Designing a minibinder for the phage XkdN-like protein

Target, phage XkdN-like protein: MKNITVEMLLENSKKIEKKDTVKVKVEELNGAVLELEVLNRMEILDILSSNSTDKDSELIYTAGKIFKDEKLITKLGCQMNPIEVVPKVLSQSTIVNISELLMKKAGWNEKFTVEEVVEEIKN

Starting binder: SEEEKQALRAFARRLTEEEQSALLDGLIYEFEEEGSTDPFLLALLKAVPYVMVERGIEFPPETQEGIIRILRAH

Folding the sequences together gives this model.
């Protein structure tokens, strides 16, 4: 068992800054791969708690850099509400399936593995 | 409104962890077993889990699934 070092913290800080991603094969796009960021619990809860009428699309828009491409947004006429890009390029069934994957990946049920170290008192 | 959201979060913050968990379980029961559509209960179901996540409080897997199902549908 080793004490925590500054080097360990600096290395872990880089892992935290690096967002995890998940890759999804999209059957309706001939199996093309969509890369999505894994959203954390607060990001998911903020979206689910909003008054948005299309929370599944908002989850996908938030996670997917490709949907934020300004050329795509402009071509589809979504400048006023860029989230609308998602339902214009993906079917509703694909949107539902991807949003469910994002919610599963968020780690809502991840255990915290923290143990207390208790030193025995010696005579 | 934002004011109502913040007021309900402030209310939830005054509860103990045990009270938060009990309220959350009761809210899920009202929506899933009793079929509630009460907008006040829905606002509580948004505020309580938010405060619990803010404090790092863990949900059981079935509780998380219930929260997600209800919030996604509403």
């Amino acid at each position: 068992m080793k004490n925590i070092t500054v080097e360990m913290l600096l290395e872990n800080s880089k892992k935290i800054e690096k967002k995890d991603t998940v890759k999804v094969k999209v059957e309706e796009l001939n199996g093309a791969v969509l890369e999505l960021e894994v959203l954390n619990r607060m990001e998911i809860l903020d979206i689910l708690s909003s008054n948005s009428t299309d929370k599944d699309s908002e989850l996908i828009y938030t996670a997917g850099k490709i949907f934020k491409d300004e050329k795509l947004i402009t071509k589809l006429g979504c400048q006023m509400n860029p989230i609308e890009v998602v339902p214009k390029v993906l079917s509703q069934s694909t949107i539902v399936n991807i949003s469910e994957l994002l919610m599963k990946k968020a780690g809502w049920n991840e255990k915290f593995t923290v143990e207390e170290v208790v030193e025995e008192i010696k005579n | 409104s934002e004011e109502e959201k913040q007021a309900l979060r402030a209310f939830a913050r005054r509860l103990t962890e045990e009270e938060q968990s009990a309220l959350l379980d009761g809210l899920i029961y009202e929506f899933e077993e009793e079929g509630s559509t009460d907008p006040f209960l829905l606002a509580l179901l948004k505020a309580v889990p938010y405060v619990m996540v803010e404090r790092g409080i863990e949900f059981p897997p079935e509780t998380q699934e219930g929260i997600i199902r209800i919030l996604r549908a509403h």

All structures and effects described here are computed predictions, and none has been tested experimentally.

1. Q: The starting binder is the first template, the design to beat, and has no reliably modelled position on the target. Are K46L in its third helix and I68M and L71Y in its fourth predicted to leave binding intact? A: No, they impair it. The variant also lacks a reliable position, so no contacts explain the loss.

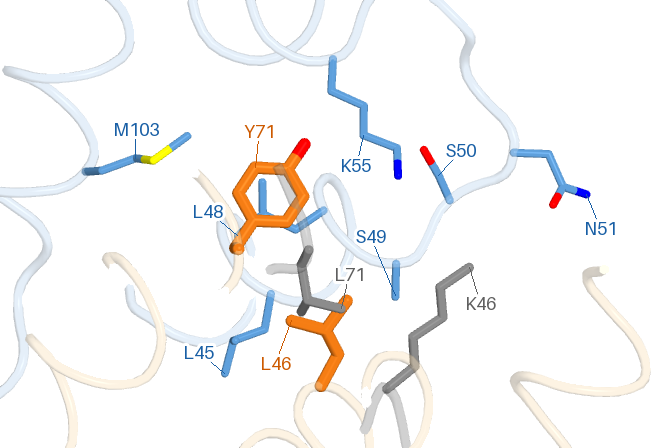
Binder substitutions L71Y and K46L with target L45, L48, S49 and K55, showing old side chains in gray, new ones in orange and target residues in blue. Only one of the repeated predictions is pictured each time, with dashes for its possible hydrogen bonds; the text goes by what most predictions agree on, which may be fewer bonds.

2. Q: Binder P61, in helix 4, has no established partner. Is P61A expected to be affinity-enhancing or affinity-reducing? A: Expected to be neither. The placement stays uncertain, and the proline remains.

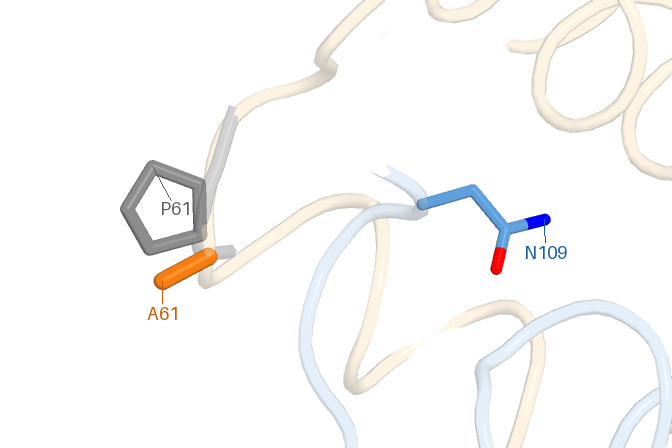
Binder P61A with target N109.

3. Q: Binder V53 (helix 3) and Q64 (helix 4) likewise have no known contacts. V53W with Q64L: keep or toss? A: Toss; predicted binding worsens. The added hydrophobic surface yields no settled interface, and neither substitution can be singled out.

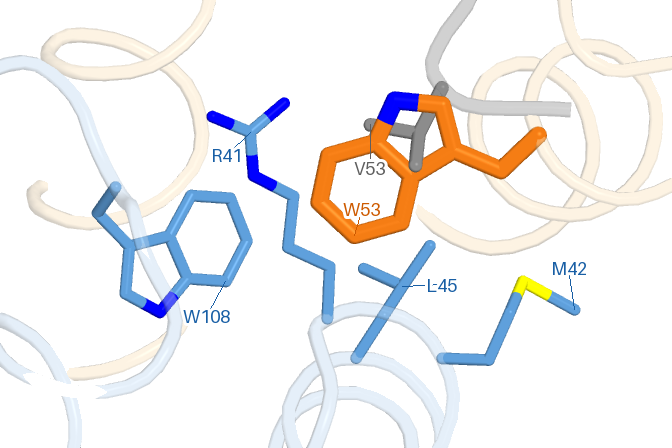
Binder V53W with target R41, M42, L45 and W108.

4. Q: On the same unplaced template, is a variant pairing V53W with P61H predicted to bind more tightly? A: No, less tightly. Its placement is again unresolved. Both variants containing W53 lose ground, suggesting the indole may be too bulky, though it is never tried alone.

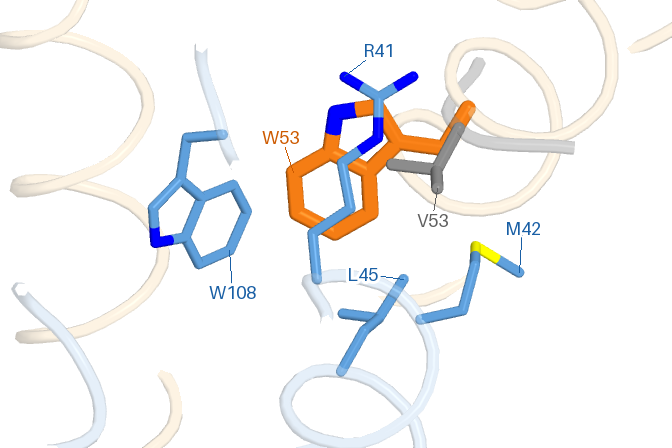
Binder V53W with target R41, M42, L45 and W108.

5. Q: Does V53I alone, at that same unassigned position, make the binder stickier in the model? A: Yes, stickier, and it becomes the template. A credible complex emerges, with I53 against target R41, M42 and L45. The extra carbon probably helps fill a patch formed by methionine, leucine and the hydrocarbon stem of arginine.

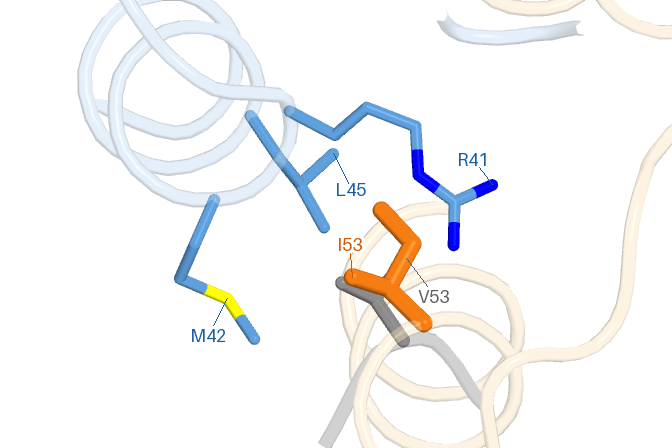
Binder V53I with target R41, M42 and L45.

6. Q: Binder K46 rests against target S49 and hydrogen-bonds to its backbone. Is K46I predicted to leave binding intact? A: No, it impairs binding. The binder's placement becomes uncertain again. Isoleucine's side chain cannot donate a hydrogen bond, which may account for the loss.

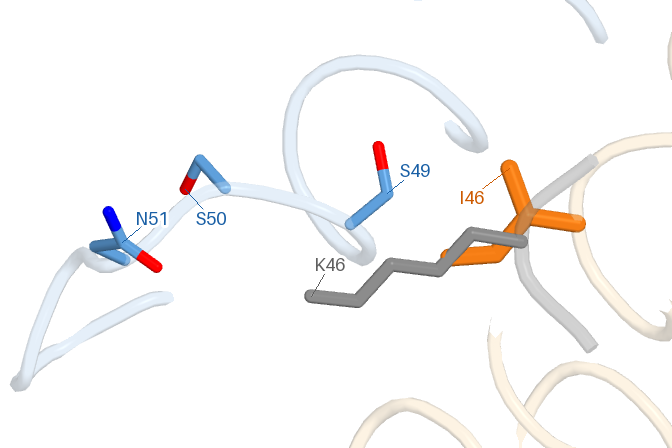
Binder K46I with target S49, S50 and N51.

7. Q: Binder Q64 leans on target W108, while binder L71 touches target L48 and forms a backbone hydrogen bond to target K55. Are Q64R and L71W together expected to enhance or reduce affinity? A: Expected to reduce it greatly. No dependable complex remains. Tryptophan may crowd L48, or arginine may suit its surroundings poorly; the pair cannot be separated.

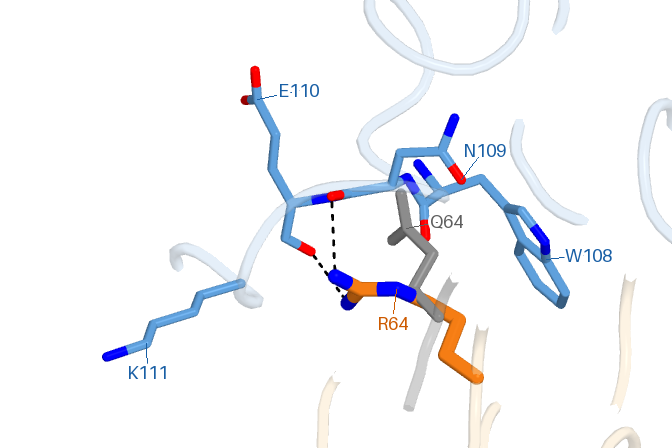
Binder Q64R with target W108, N109, E110 and K111.

8. Q: Binder K46 engages target S49, L71 meets target L48 and K55, and E58, in a loop, just grazes target R41 and N109 through F112. K46A, E58K and L71H: keep or toss? A: Toss; predicted binding worsens. The model cannot place this variant confidently. Losing both lysine's hydrogen bond and leucine's hydrophobic fit is a plausible cause, although the charge reversal could also matter.

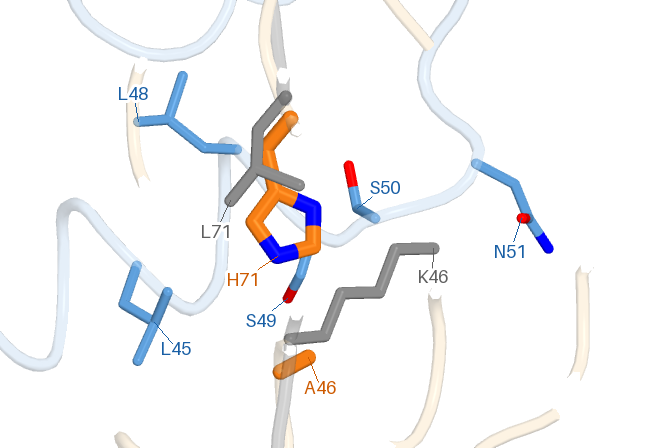
Binder L71H and K46A with target L45, L48, S49, S50 and N51.

9. Q: K46H puts another polar side chain in place of the lysine bonded to target S49. Is this variant predicted to bind more tightly than the template? A: No, less tightly. It has no well-defined placement. Polarity alone seems insufficient: histidine is shorter, stiffer and mostly uncharged, and may not reach the target's backbone.

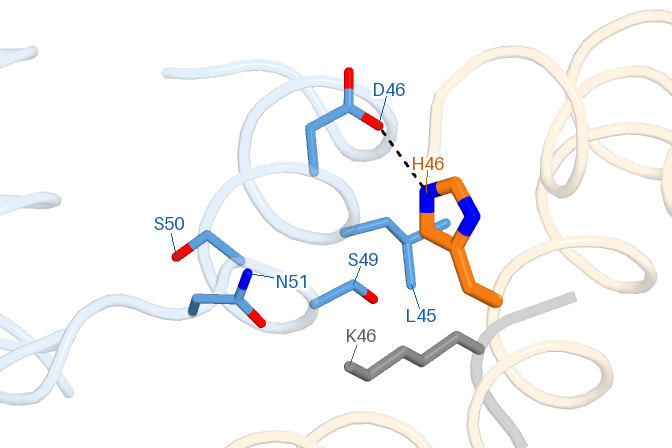
Binder K46H with target L45, D46, S49, S50 and N51.

10. Q: Binder Y50, in helix 3, lies against target M42 and L45, and E58 only skims the target. Do Y50H and E58W make the modelled binder stickier? A: Yes, stickier, and both enter the template. H50 retains only M42, and W58 brushes target R41 and W108. Binder P61 now meets W108 and I68 meets target L48, while I53 loses L45. The gain may come from helix 4 settling against the target, but neither substitution can claim it alone.

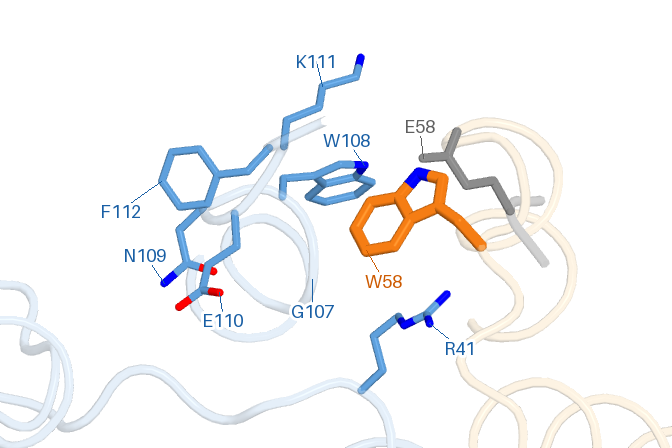
Binder E58W with target R41, G107, W108, N109 and E110.

11. Q: In helix 4, binder Q64 touches target W108 and hydrogen-bonds to the backbone of target A106, and E65 grazes W108. Binder R72 forms salt bridges with target D56 and E100 and touches M103. Are Q64D, E65R and R72K predicted to leave binding intact? A: Yes, and they improve it, so all are carried forward. D64 forms a salt bridge with target R41, touches W108 and N109, and hydrogen-bonds to the N109 backbone. R65 also touches and hydrogen-bonds to N109. K72 retains the D56 bridge and meets target L48. Binder I53 regains L45 and joins I67 against W108, while P61 and I68 lose their recent contacts. Better polar pairing around R41 and N109 is a likely reason, though the credit is shared.

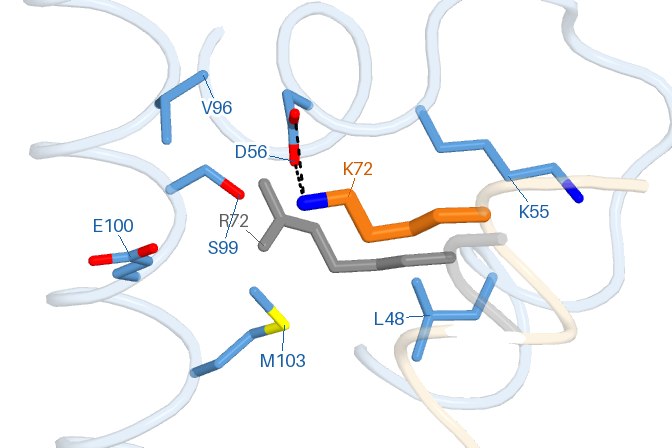
Binder R72K with target L48, K55, D56, E100 and M103.

12. Q: Binder I53 now contacts target R41, M42, L45 and W108, and D64 engages R41, W108 and N109. Are I53V and D64Q together expected to be affinity-enhancing or affinity-reducing? A: Expected to be strongly reducing. V53 reaches only R41 and M42. Neutral Q64 keeps W108 and the hydrogen bond to the N109 backbone but loses the salt bridge. Binder R65 lets go of N109, and a new contact between binder E54 and M42 does not compensate. Hydrophobic and charge losses may both contribute.

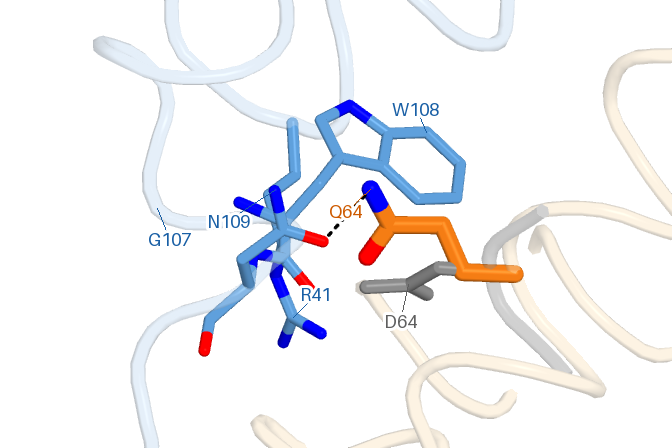
Binder D64Q with target R41, G107, W108 and N109.

13. Q: In helix 3, binder K46 bonds to target S49, I53 fills its hydrophobic patch, and E54 hardly reaches target M42. K46R, I53R and E54Q: keep or toss? A: Toss; predicted binding worsens sharply. No trustworthy placement survives. A positive charge in that patch, beside target R41, is a likely culprit, but the other substitutions are not cleared.

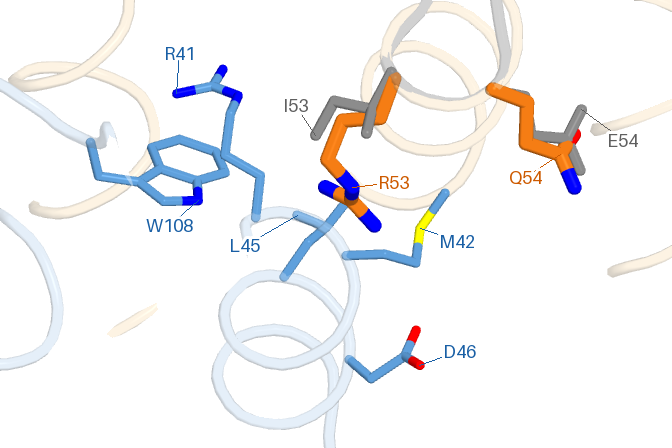
Binder I53R and E54Q, overlaid on the template's pose, with target R41, M42, L45, D46 and W108.

14. Q: I53V alone shortens the side chain touching target R41, M42, L45 and W108. Is this variant predicted to bind more tightly than the template? A: No, less tightly. Valine misses L45 and W108, and binder R65 again releases target N109. Isoleucine's reach therefore seems to matter in itself. The drop is smaller than in variant 12, suggesting D64Q adds to the loss there.

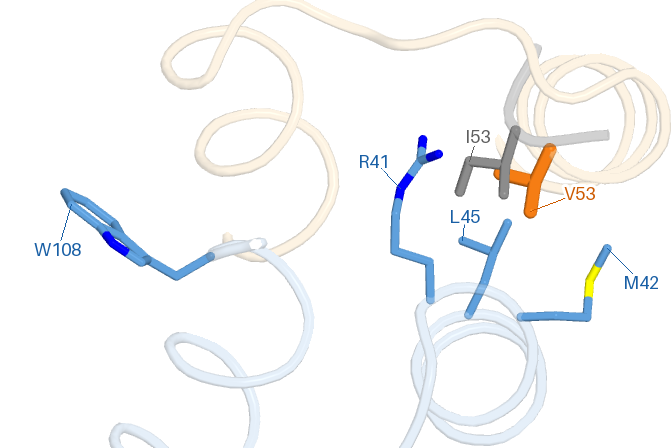
Binder I53V with target R41, M42, L45 and W108.

15. Q: Neither binder I57, in the loop, nor R69, in helix 4, has a lasting target contact. Do I57T and R69E make the binder stickier in the model? A: Yes, stickier, and both join the template. T57 gains a backbone hydrogen bond to target R41, while E69 stays out of contact. A small shift in the loop or the change in charge might help, but the contacts explain this only partly.

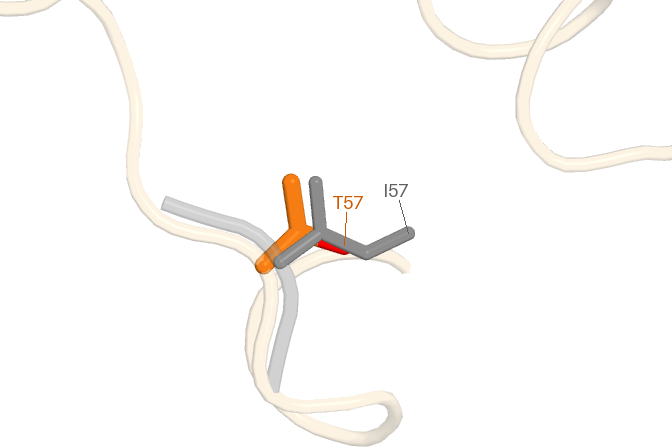
Binder I57T, with no target residue close enough to be drawn.

16. Q: In this updated template, binder I53 still touches target R41, M42, L45 and W108. Is I53V predicted to leave binding intact here? A: No, it impairs binding severely. V53 again loses L45 and W108, and binder E54 meeting M42 does not make up for it. Valine appears too short to span the patch, though the contacts do not explain why the penalty is larger now.

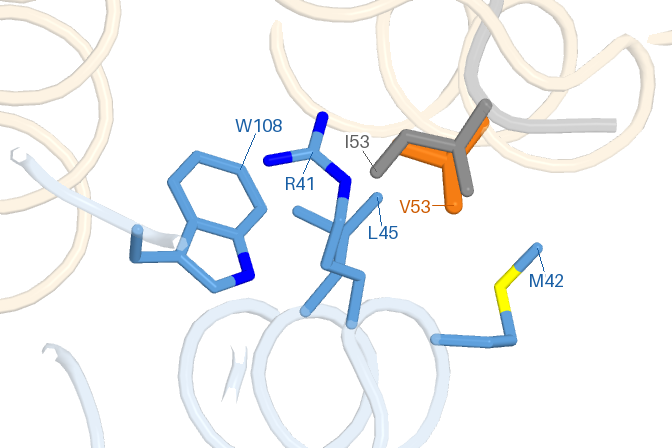
Binder I53V with target R41, M42, L45 and W108.

The best design is variant 15, which carries Y50H, V53I, I57T, E58W, Q64D, E65R, R69E and R72K. It has a confidently modelled interface and is predicted to bind far better than the starting binder.

Its sequence: SEEEKQALRAFARRLTEEEQSALLDGLIYEFEEEGSTDPFLLALLKAVPHVMIERGTWFPPETDRGIIEILKAH

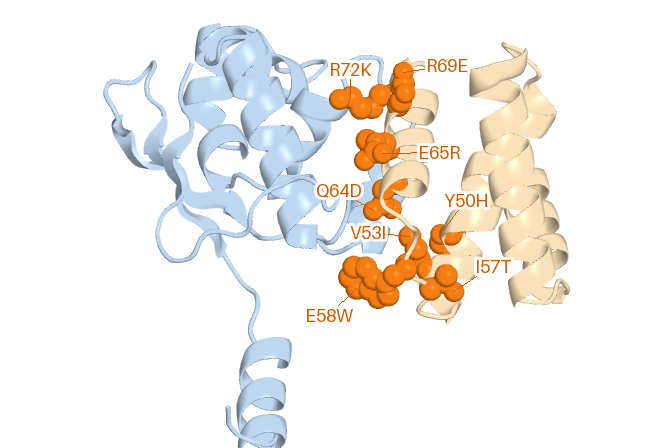
The final complex, with the target pale blue, the binder pale orange and side chains that differ from the start as orange spheres.

The predictions favor a hydrophobic center with polar anchors around it. The clearest preference is isoleucine at binder position 53, spanning target R41, M42, L45 and W108. Binder P49 and H50 add cover for L45 and M42, respectively. Binder F59, I67 and I68 surround target W108, with I68 also meeting M103, while binder W58 lies against target R41 and G107 and L71 against target L48.

Among the anchors, the predictions favor lysine at 46, reaching the backbone of target S49. The best design also has a positive side chain at 72 for target D56, D64 and R65 against target N109, and backbone hydrogen bonds from T57 to target R41 and from L71 to target K55. Support for these comes from combined substitutions, and the salt bridge between D64 and R41 is absent from the final model, so it may be dispensable.

The substitutions most clearly disfavored are valine at 53 and isoleucine or histidine at 46. Tryptophan or arginine at 53, aromatic rings at 71, and arginine or a return to glutamine at 64 also look unfavorable, though each is tried only alongside other substitutions.